The target is an ArsR family transcriptional regulator from an unclassified Geomicrobium, possibly a single domain of it: MNPTAVFKALADDTRRQMIEMLRERNHSAGEFAAVFNMSKPSITNHLNILHGANLVYREKKGQYVIYSLNMTLLQEAMLWLQKMSKGDEQ

The starting binder is a nanobody: QVQLVESGGGLVQAGGSLRLSCAASGRTISRYSMGWFRQAPGKEREFVAAIRGPDGSTYYADSVKGRFTISRDNAKNTVYLQMNSLKPEDTAVYYCAASYLPRDPYDEDSYRYWGQGTQVTVSS

In silico complex, binder last:
């Protein structure tokens, strides 16, 4: 896990809501654009930030790219914060 | 993340009206699709009405078309179900549900967030 990339990616409310949507099911960029009433390039920029932080996977299915949540990485970030809040190593 | 609380249920005579409210907190509902479902004793939970978040399209079960109206007030973060011409068969616990983009607005399995329910009893 890269903490800097992860926390930068999560520092934006739109990207946090995109994570919430992915917890419900996988989505295409077009579905995100519809929900947020944003252009596809704007949505793609957000998705690239999430992907660069390894918070999402993407898979081409025909002519669509489908995004899914990397729950394992999100759980690693939570555990990292728990360790920092306790002050203990291990 | 979003918490839903239903209110407005009660006892009403057949032919009467009630308005159910679903107050949301934690997130604004303007981006959510919202639905109403109901469950009568001994029956499976069934779809009543839904309003789609992105475009405001509305959906109704055939049994309530023309009698029930779903609406929302984004300023109050609340969804309503206006129920007119109530019948004894409308007696049920009514549940509010929410999801960003349900795959099927009629299907309860497409909704992630649920309220606790409010009882509606229609006497003859």
């Amino acid at each position: 896990m890269n903490p800097t990339a992860v926390f930068k990616a999560l520092a934006d409310d739109t990207r946090r809501q995109m994570i919430e949507m992915l917890r419900e099911r996988n989505h295409s960029a077009g579905e995100f654009a519809a929900v947020f009433n944003m252009s596809k390039p704007s949505i793609t920029n957000h998705l690239n930030i999430l992907h660069g932080a390894n918070l999402v996977y993407r898979e081409k299915k025909g002519q669509y790219v489908i995004y899914s949540l990397n729950m394992t990485l999100l759980q690693e970030a939570m555990l990292w914060l728990q360790k920092m809040s306790k002050g203990d190593e291990q | 993340q979003v918490q839903l609380v239903e209110s407005g249920g009660g006892l009403v005579q057949a032919g009467g009206s009630l308005r159910l409210s679903c107050a949301a907190s934690g997130r604004t509902i303007s981006r959510y699709s919202m639905g109403w479902f109901r469950q009568a004793p001994g029956k499976e939970r069934e779809f009543v009405a839904a309003i789609r978040g992105p475009d405001g399209s509305t959906y109704y079960a055939d049994s309530v078309k023309g009698r029930f109206t779903i609406s929302r007030d984004n300023a109050k973060n609340t969804v309503y179900l206006q129920m007119n011409s109530l019948k004894p068969e409308d007696t049920a616990v009514y549940y509010c549900a929410a999801s960003y983009l349900p795959r099927d607005p009629y299907d309860e399995d497409s909704y992630r967030y649920w309220g606790q329910g409010t009882q509606v009893t229609v006497s003859s």

The site covers two helical stretches of the target and the loop between them. It mixes acidic Glu20, Glu24 and Glu31, basic Arg23 and Arg25, and nonpolar Met21, Val35 and Phe36. The nanobody, numbered sequentially rather than by an antibody scheme, approaches mainly through CDR3, with help from CDR1 and CDR2. All structures and outcomes here are computed predictions, not laboratory measurements.

## Mutant 1: Leu101Tyr, Ser110Glu, Arg112Phe

In CDR3, Leu101 rests against target His27, Glu31 and Val35, Ser110 has no stable partner, and Arg112 sits near the target's like-charged Arg23. Together the mutations are predicted to boost binding, and all are kept.

Tyr101 lies against Glu31 and Val35, Glu110 forms a salt bridge with target Arg25, and Phe112 meets target Glu24. Better charge matching probably helps, though no single mutation can take the credit.

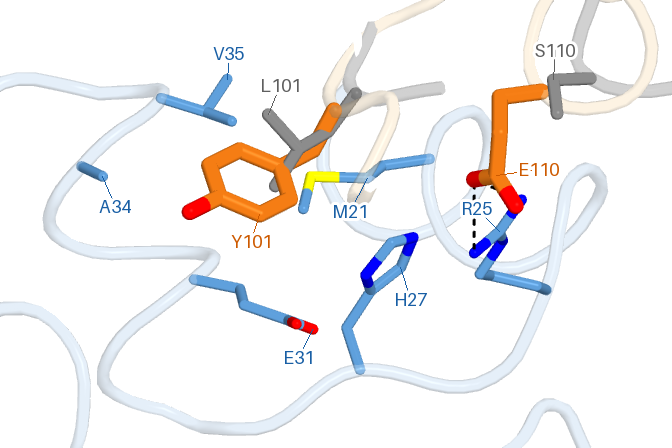
Leu101Tyr and Ser110Glu, with old side chains in gray, new ones in orange, and target residues including Arg25, Glu31 and Val35 in blue. Here and below, any dashes link polar atoms that lie close in one sampled model; the text counts only contacts that most of the models share.

## Mutant 2: Tyr100Trp

Tyr100 in CDR3 hydrogen-bonds to target Glu20 and also contacts Met21 and Glu24. Tryptophan scores above the best design so far and is carried forward.

Trp100 loses the side-chain hydrogen bond but keeps a backbone bond to Glu24 and spans target Gln17, Glu20, Met21, Glu24 and Val35. The larger ring's coverage seems to outweigh the lost hydroxyl.

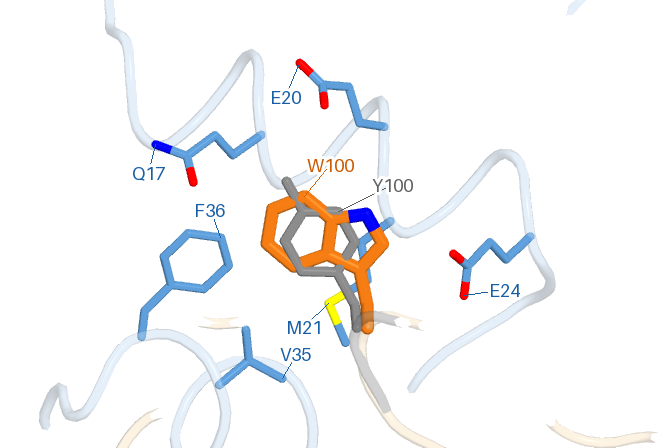
Tyr100Trp among target Gln17, Glu20, Met21, Glu24 and Val35.

## Mutant 3: Pro105Val, Phe112Arg

Pro105 in CDR3 makes no lasting contact, while Phe112 leans on target Glu24. The pair is predicted to diminish binding and is dropped.

Val105 also lacks a partner and Arg112 still reaches Glu24, so the contacts do not explain the decline. Losing either proline's stiffness or the aromatic ring could matter.

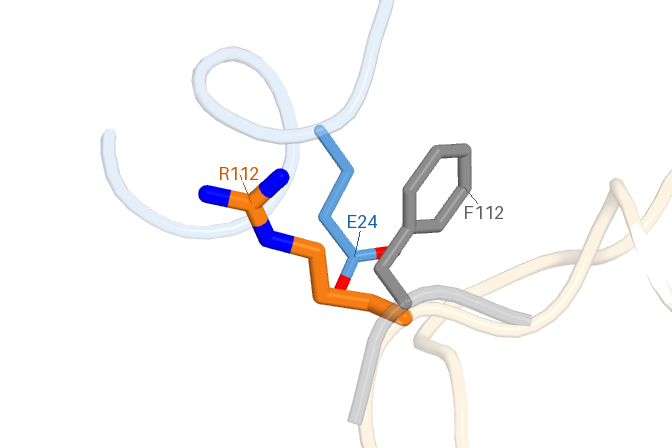
Phe112Arg beside target Glu24.

## Mutant 4: Arg103Glu

Arg103 in CDR3 lies close to the target's positive Arg25, pairs with Glu31 and hydrogen-bonds to the Asn26 backbone. Reversing its charge scores far below the best design so far, so arginine stays.

Glu103 only grazes Arg25. The bonds to Glu31 and Asn26 appear to be worth more than relief from the neighboring positive charge.

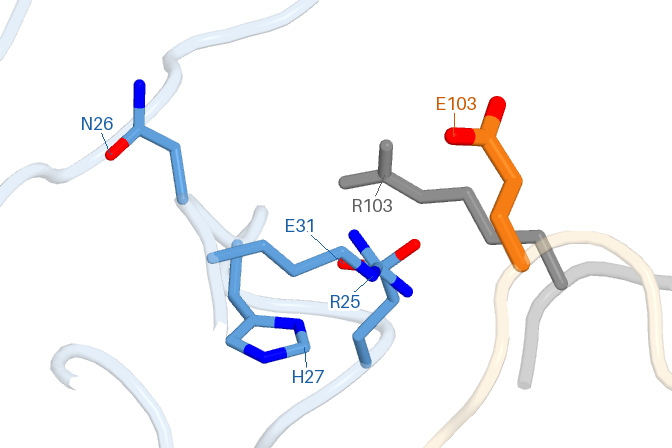
Arg103Glu with target Arg25, Asn26, His27 and Glu31.

## Mutant 5: Trp100Tyr, Tyr101Leu, Phe112Arg

Three starting residues return, replacing Trp100 over target Met21, Tyr101 on Glu31 and Val35, and Phe112 on Glu24. Predicted binding diminishes sharply, and the mutant is discarded.

Tyr100 covers less surface, Arg112 approaches target Arg23, and binder Arg103 and Glu110 lose their salt bridges. Glu110 without the accompanying aromatic residues seems unable to preserve the earlier gains.

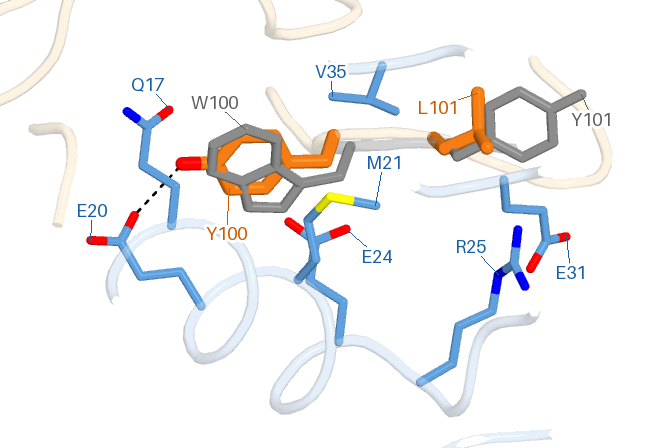
Trp100Tyr and Tyr101Leu facing target Met21, Glu24, Glu31 and Val35.

## Mutant 6: Trp100Ile, Phe112Lys

Both outgoing rings touch target Glu24, and Trp100 also covers the patch around Met21. This mutant scores far below the best design so far and is set aside.

No reliable binding arrangement emerges. Isoleucine may be too small for the patch, and lysine may be repelled by target Arg23, but their effects cannot be separated.

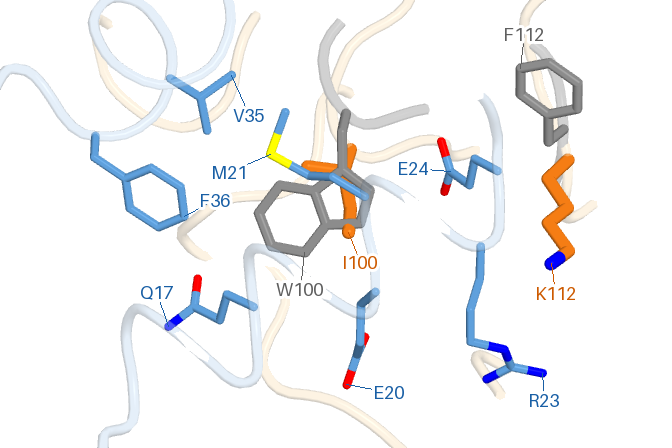
Trp100Ile and Phe112Lys with target Met21, Arg23, Glu24 and Val35.

## Mutant 7: Phe112Tyr

This mutation adds a hydroxyl to the ring lying against target Glu24. Predicted binding is essentially unchanged, and Phe112 remains.

Tyr112 makes the same contact, suggesting that the shared ring does the work.

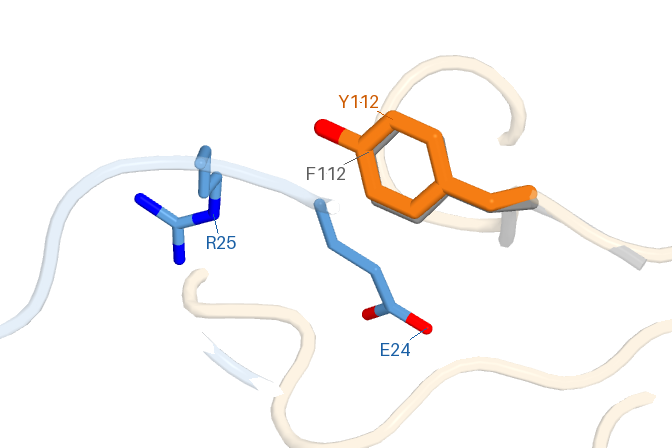
Phe112Tyr near target Glu24 and Arg25.

## Mutant 8: Tyr32His, Glu110Asp

Tyr32 in CDR1 brushes target Glu20, while Glu110 forms a salt bridge with target Arg25. The combination scores above the best design so far, and both mutations are adopted.

His32 has no persistent contact, Asp110 only just reaches Arg25, and binder Ser99 gains a hydrogen bond to target Glu24. These contacts do not clearly explain the gain, although shorter side chains might let the loops settle better.

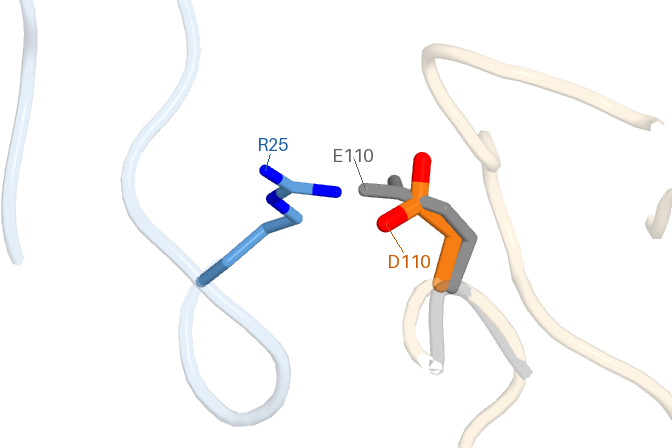
Glu110Asp beside target Arg25.

## Mutant 9: Tyr101Asn

Tyr101 lies across target Glu31 and Val35. Asparagine is predicted to diminish binding, so tyrosine is retained.

Asn101 touches Val35 and makes a backbone hydrogen bond to target Arg25, but it leaves Glu31, and binder Arg103 loses its bond to the target's Asn26 backbone. A small polar side chain probably covers this surface less well.

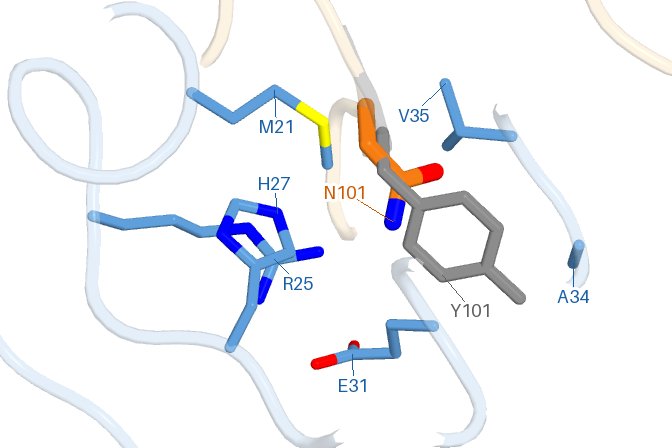
Tyr101Asn with target Arg25, His27, Glu31 and Val35.

## Mutant 10: Asp110Phe

Asp110 is in light contact with target Arg25. With phenylalanine there, the design scores far below the best so far and is not kept.

The nanobody can no longer be placed with confidence. A bulky ring may crowd the loop, and it removes a charge complementary to Arg25.

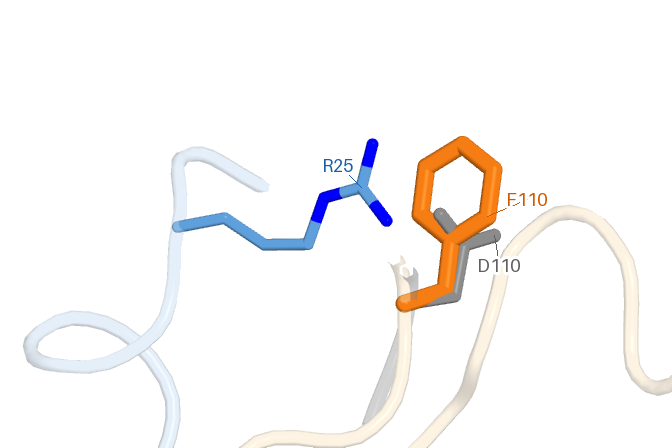
Asp110Phe overlaid on the earlier design's pose, near target Arg25.

## Mutant 11: Ser99Asp

Ser99 in CDR3 hydrogen-bonds to target Glu24. Aspartate is predicted to diminish binding greatly, and serine stays.

Asp99 gains a salt bridge with target Arg25 but sits beside negative Glu24, and binder Trp100 loses its backbone bond to that glutamate. Repulsion at the center of the site likely outweighs the new pairing.

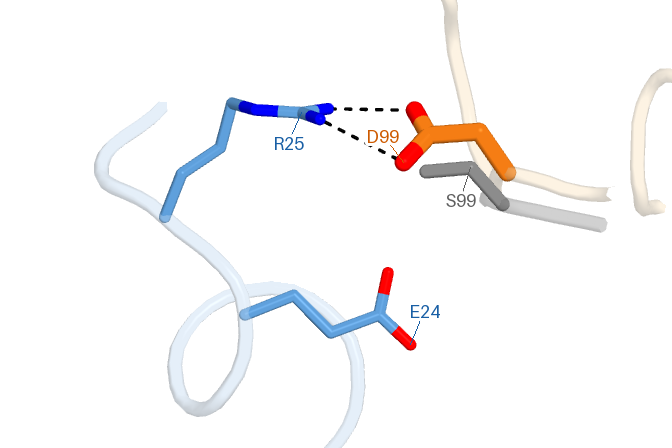
Ser99Asp with target Glu24 and Arg25.

## Mutant 12: Trp100Glu, Phe112Asn, Tyr113Gln

Three CDR3 rings give way to polar side chains. Trp100 covers target Glu20, Met21 and their neighbors, Phe112 rests on Glu24, and Tyr113 skims it. The result scores far below the best design so far and is abandoned.

The predicted complex is too uncertain to assign contacts. Lost aromatic surface and an acid introduced among target glutamates are both plausible causes.

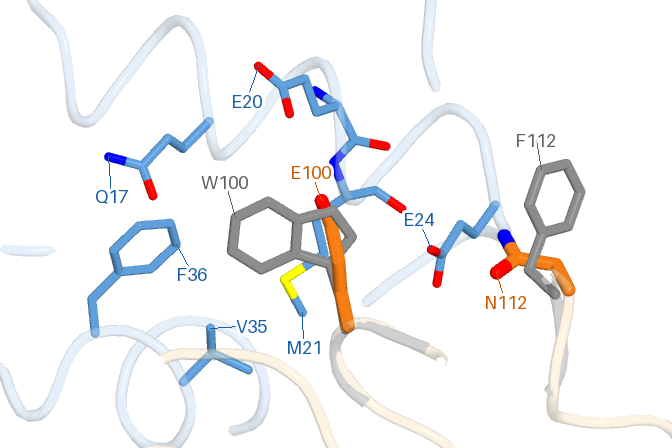
Trp100Glu and Phe112Asn superimposed on the earlier design's pose, with target Glu20, Met21 and Glu24.

## Mutant 13: Ser99Ala

Alanine removes the hydroxyl through which Ser99 bonds to target Glu24. The mutant scores about level with the best design so far, which keeps its serine.

Ala99 hardly contacts Glu24. The hydrogen bond therefore looks dispensable, and being small and uncharged may matter more.

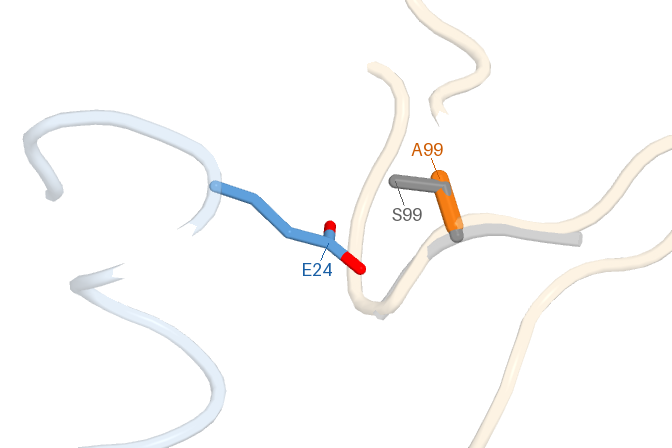
Ser99Ala next to target Glu24.

## Mutant 14: Tyr113Arg

Tyr113, at the end of CDR3, makes only glancing contact with target Glu24. Arginine is predicted to boost binding and joins the design.

Arg113 has no stable target partner, but neighboring Phe112 now also meets target Arg25. The benefit may be indirect, through loop positioning or longer-range attraction to the target's glutamates.

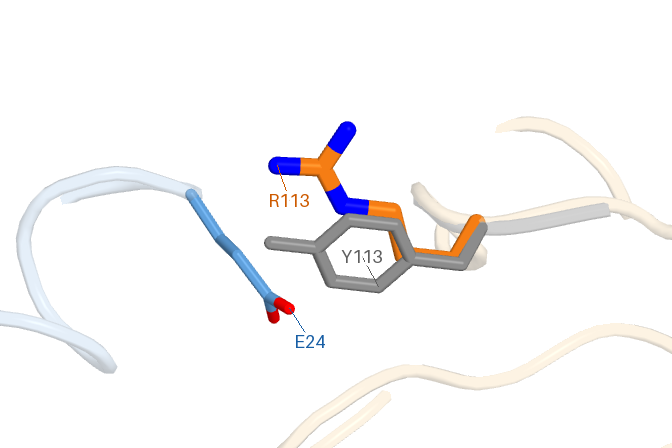
Tyr113Arg with target Glu24.

## Mutant 15: Arg31Phe, Phe112Arg

Arg31 in CDR1 hydrogen-bonds to the backbone of target Val35 and Phe36, while Phe112 contacts Glu24 and Arg25. Predicted binding diminishes steeply, and neither mutation is kept.

Phe31 touches target Gln17, Val35 and Phe36 without those hydrogen bonds. Arg112 loses Arg25, and binder Arg103 loses its bonds to target Asn26. The added nonpolar contact apparently fails to compensate, though either mutation could be responsible.

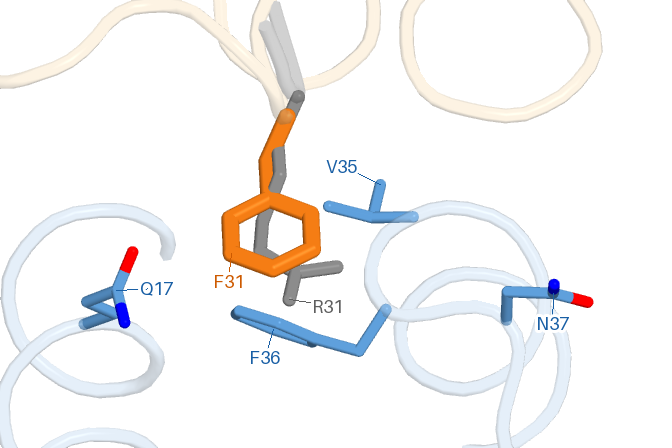
Arg31Phe near target Gln17, Val35, Phe36 and Asn37.

## Mutant 16: Ser99Tyr

A large ring replaces the small serine bonded to target Glu24. Tyrosine scores far below the best design so far and is rejected.

No dependable pose is found. Since alanine is tolerated here, a lack of room is the likely reason.

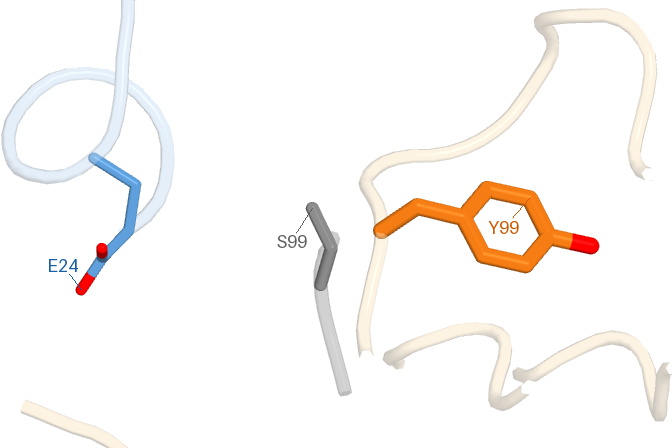
Ser99Tyr beside target Glu24.

## Mutant 17: Arg31Ile, Phe112His

Arg31 holds the target backbone at Val35 and Phe36, and Phe112 lies against Glu24 and Arg25. This pair is predicted to diminish binding severely and is not carried forward.

Ile31 touches Val35 and Phe36, but its side chain cannot hydrogen-bond. His112 retains only Glu24, and binder Arg103 again loses its bonds to target Asn26. The pattern resembles mutant 15, with the same uncertainty over which position matters more.

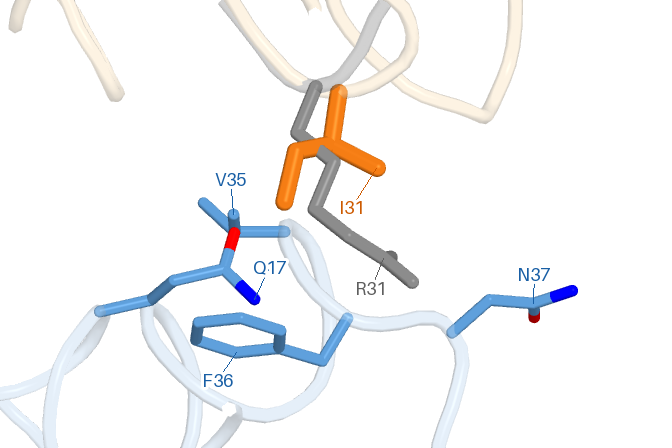
Arg31Ile with target Gln17, Val35, Phe36 and Asn37.

## Final design

The best design overall is mutant 14: QVQLVESGGGLVQAGGSLRLSCAASGRTISRHSMGWFRQAPGKEREFVAAIRGPDGSTYYADSVKGRFTISRDNAKNTVYLQMNSLKPEDTAVYYCAASWYPRDPYDEDDYFRWGQGTQVTVSS

It carries Tyr32His, Tyr100Trp, Leu101Tyr, Ser110Asp, Arg112Phe and Tyr113Arg. It scores far above the starting nanobody, with a confidently predicted interface in which Asp110 forms a salt bridge with target Arg25.

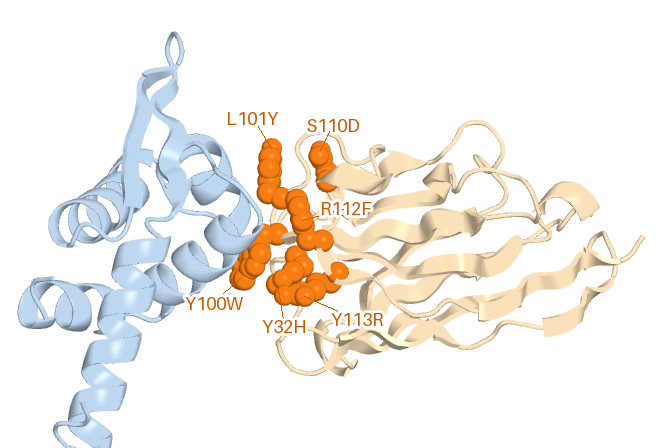
The final complex, with the target in pale blue, the binder in pale orange, and side chains that differ from the start as orange spheres.

## What the target favors

The predictions favor an aromatic CDR3: tryptophan at 100 over target Met21 and its neighbors, tyrosine at 101 against Glu31 and Val35, and phenylalanine or tyrosine at 112 against Glu24. Around these rings they favor arginine at 103 for target Glu31 and Asn26, an acid at 110 near Arg25, and a small neutral residue at 99. Arginine at 113 appears to help indirectly. In CDR1, Arg27 pairs with target Glu20 and Arg31 bonds to the target backbone, although neither is tested alone.

The changes to avoid are bulk at 99 or 110, negative charge at 99 or 103, and a small polar residue at 101. Every mutant that replaces Trp100, or swaps Phe112 for anything but tyrosine, also scores lower, though always alongside other mutations.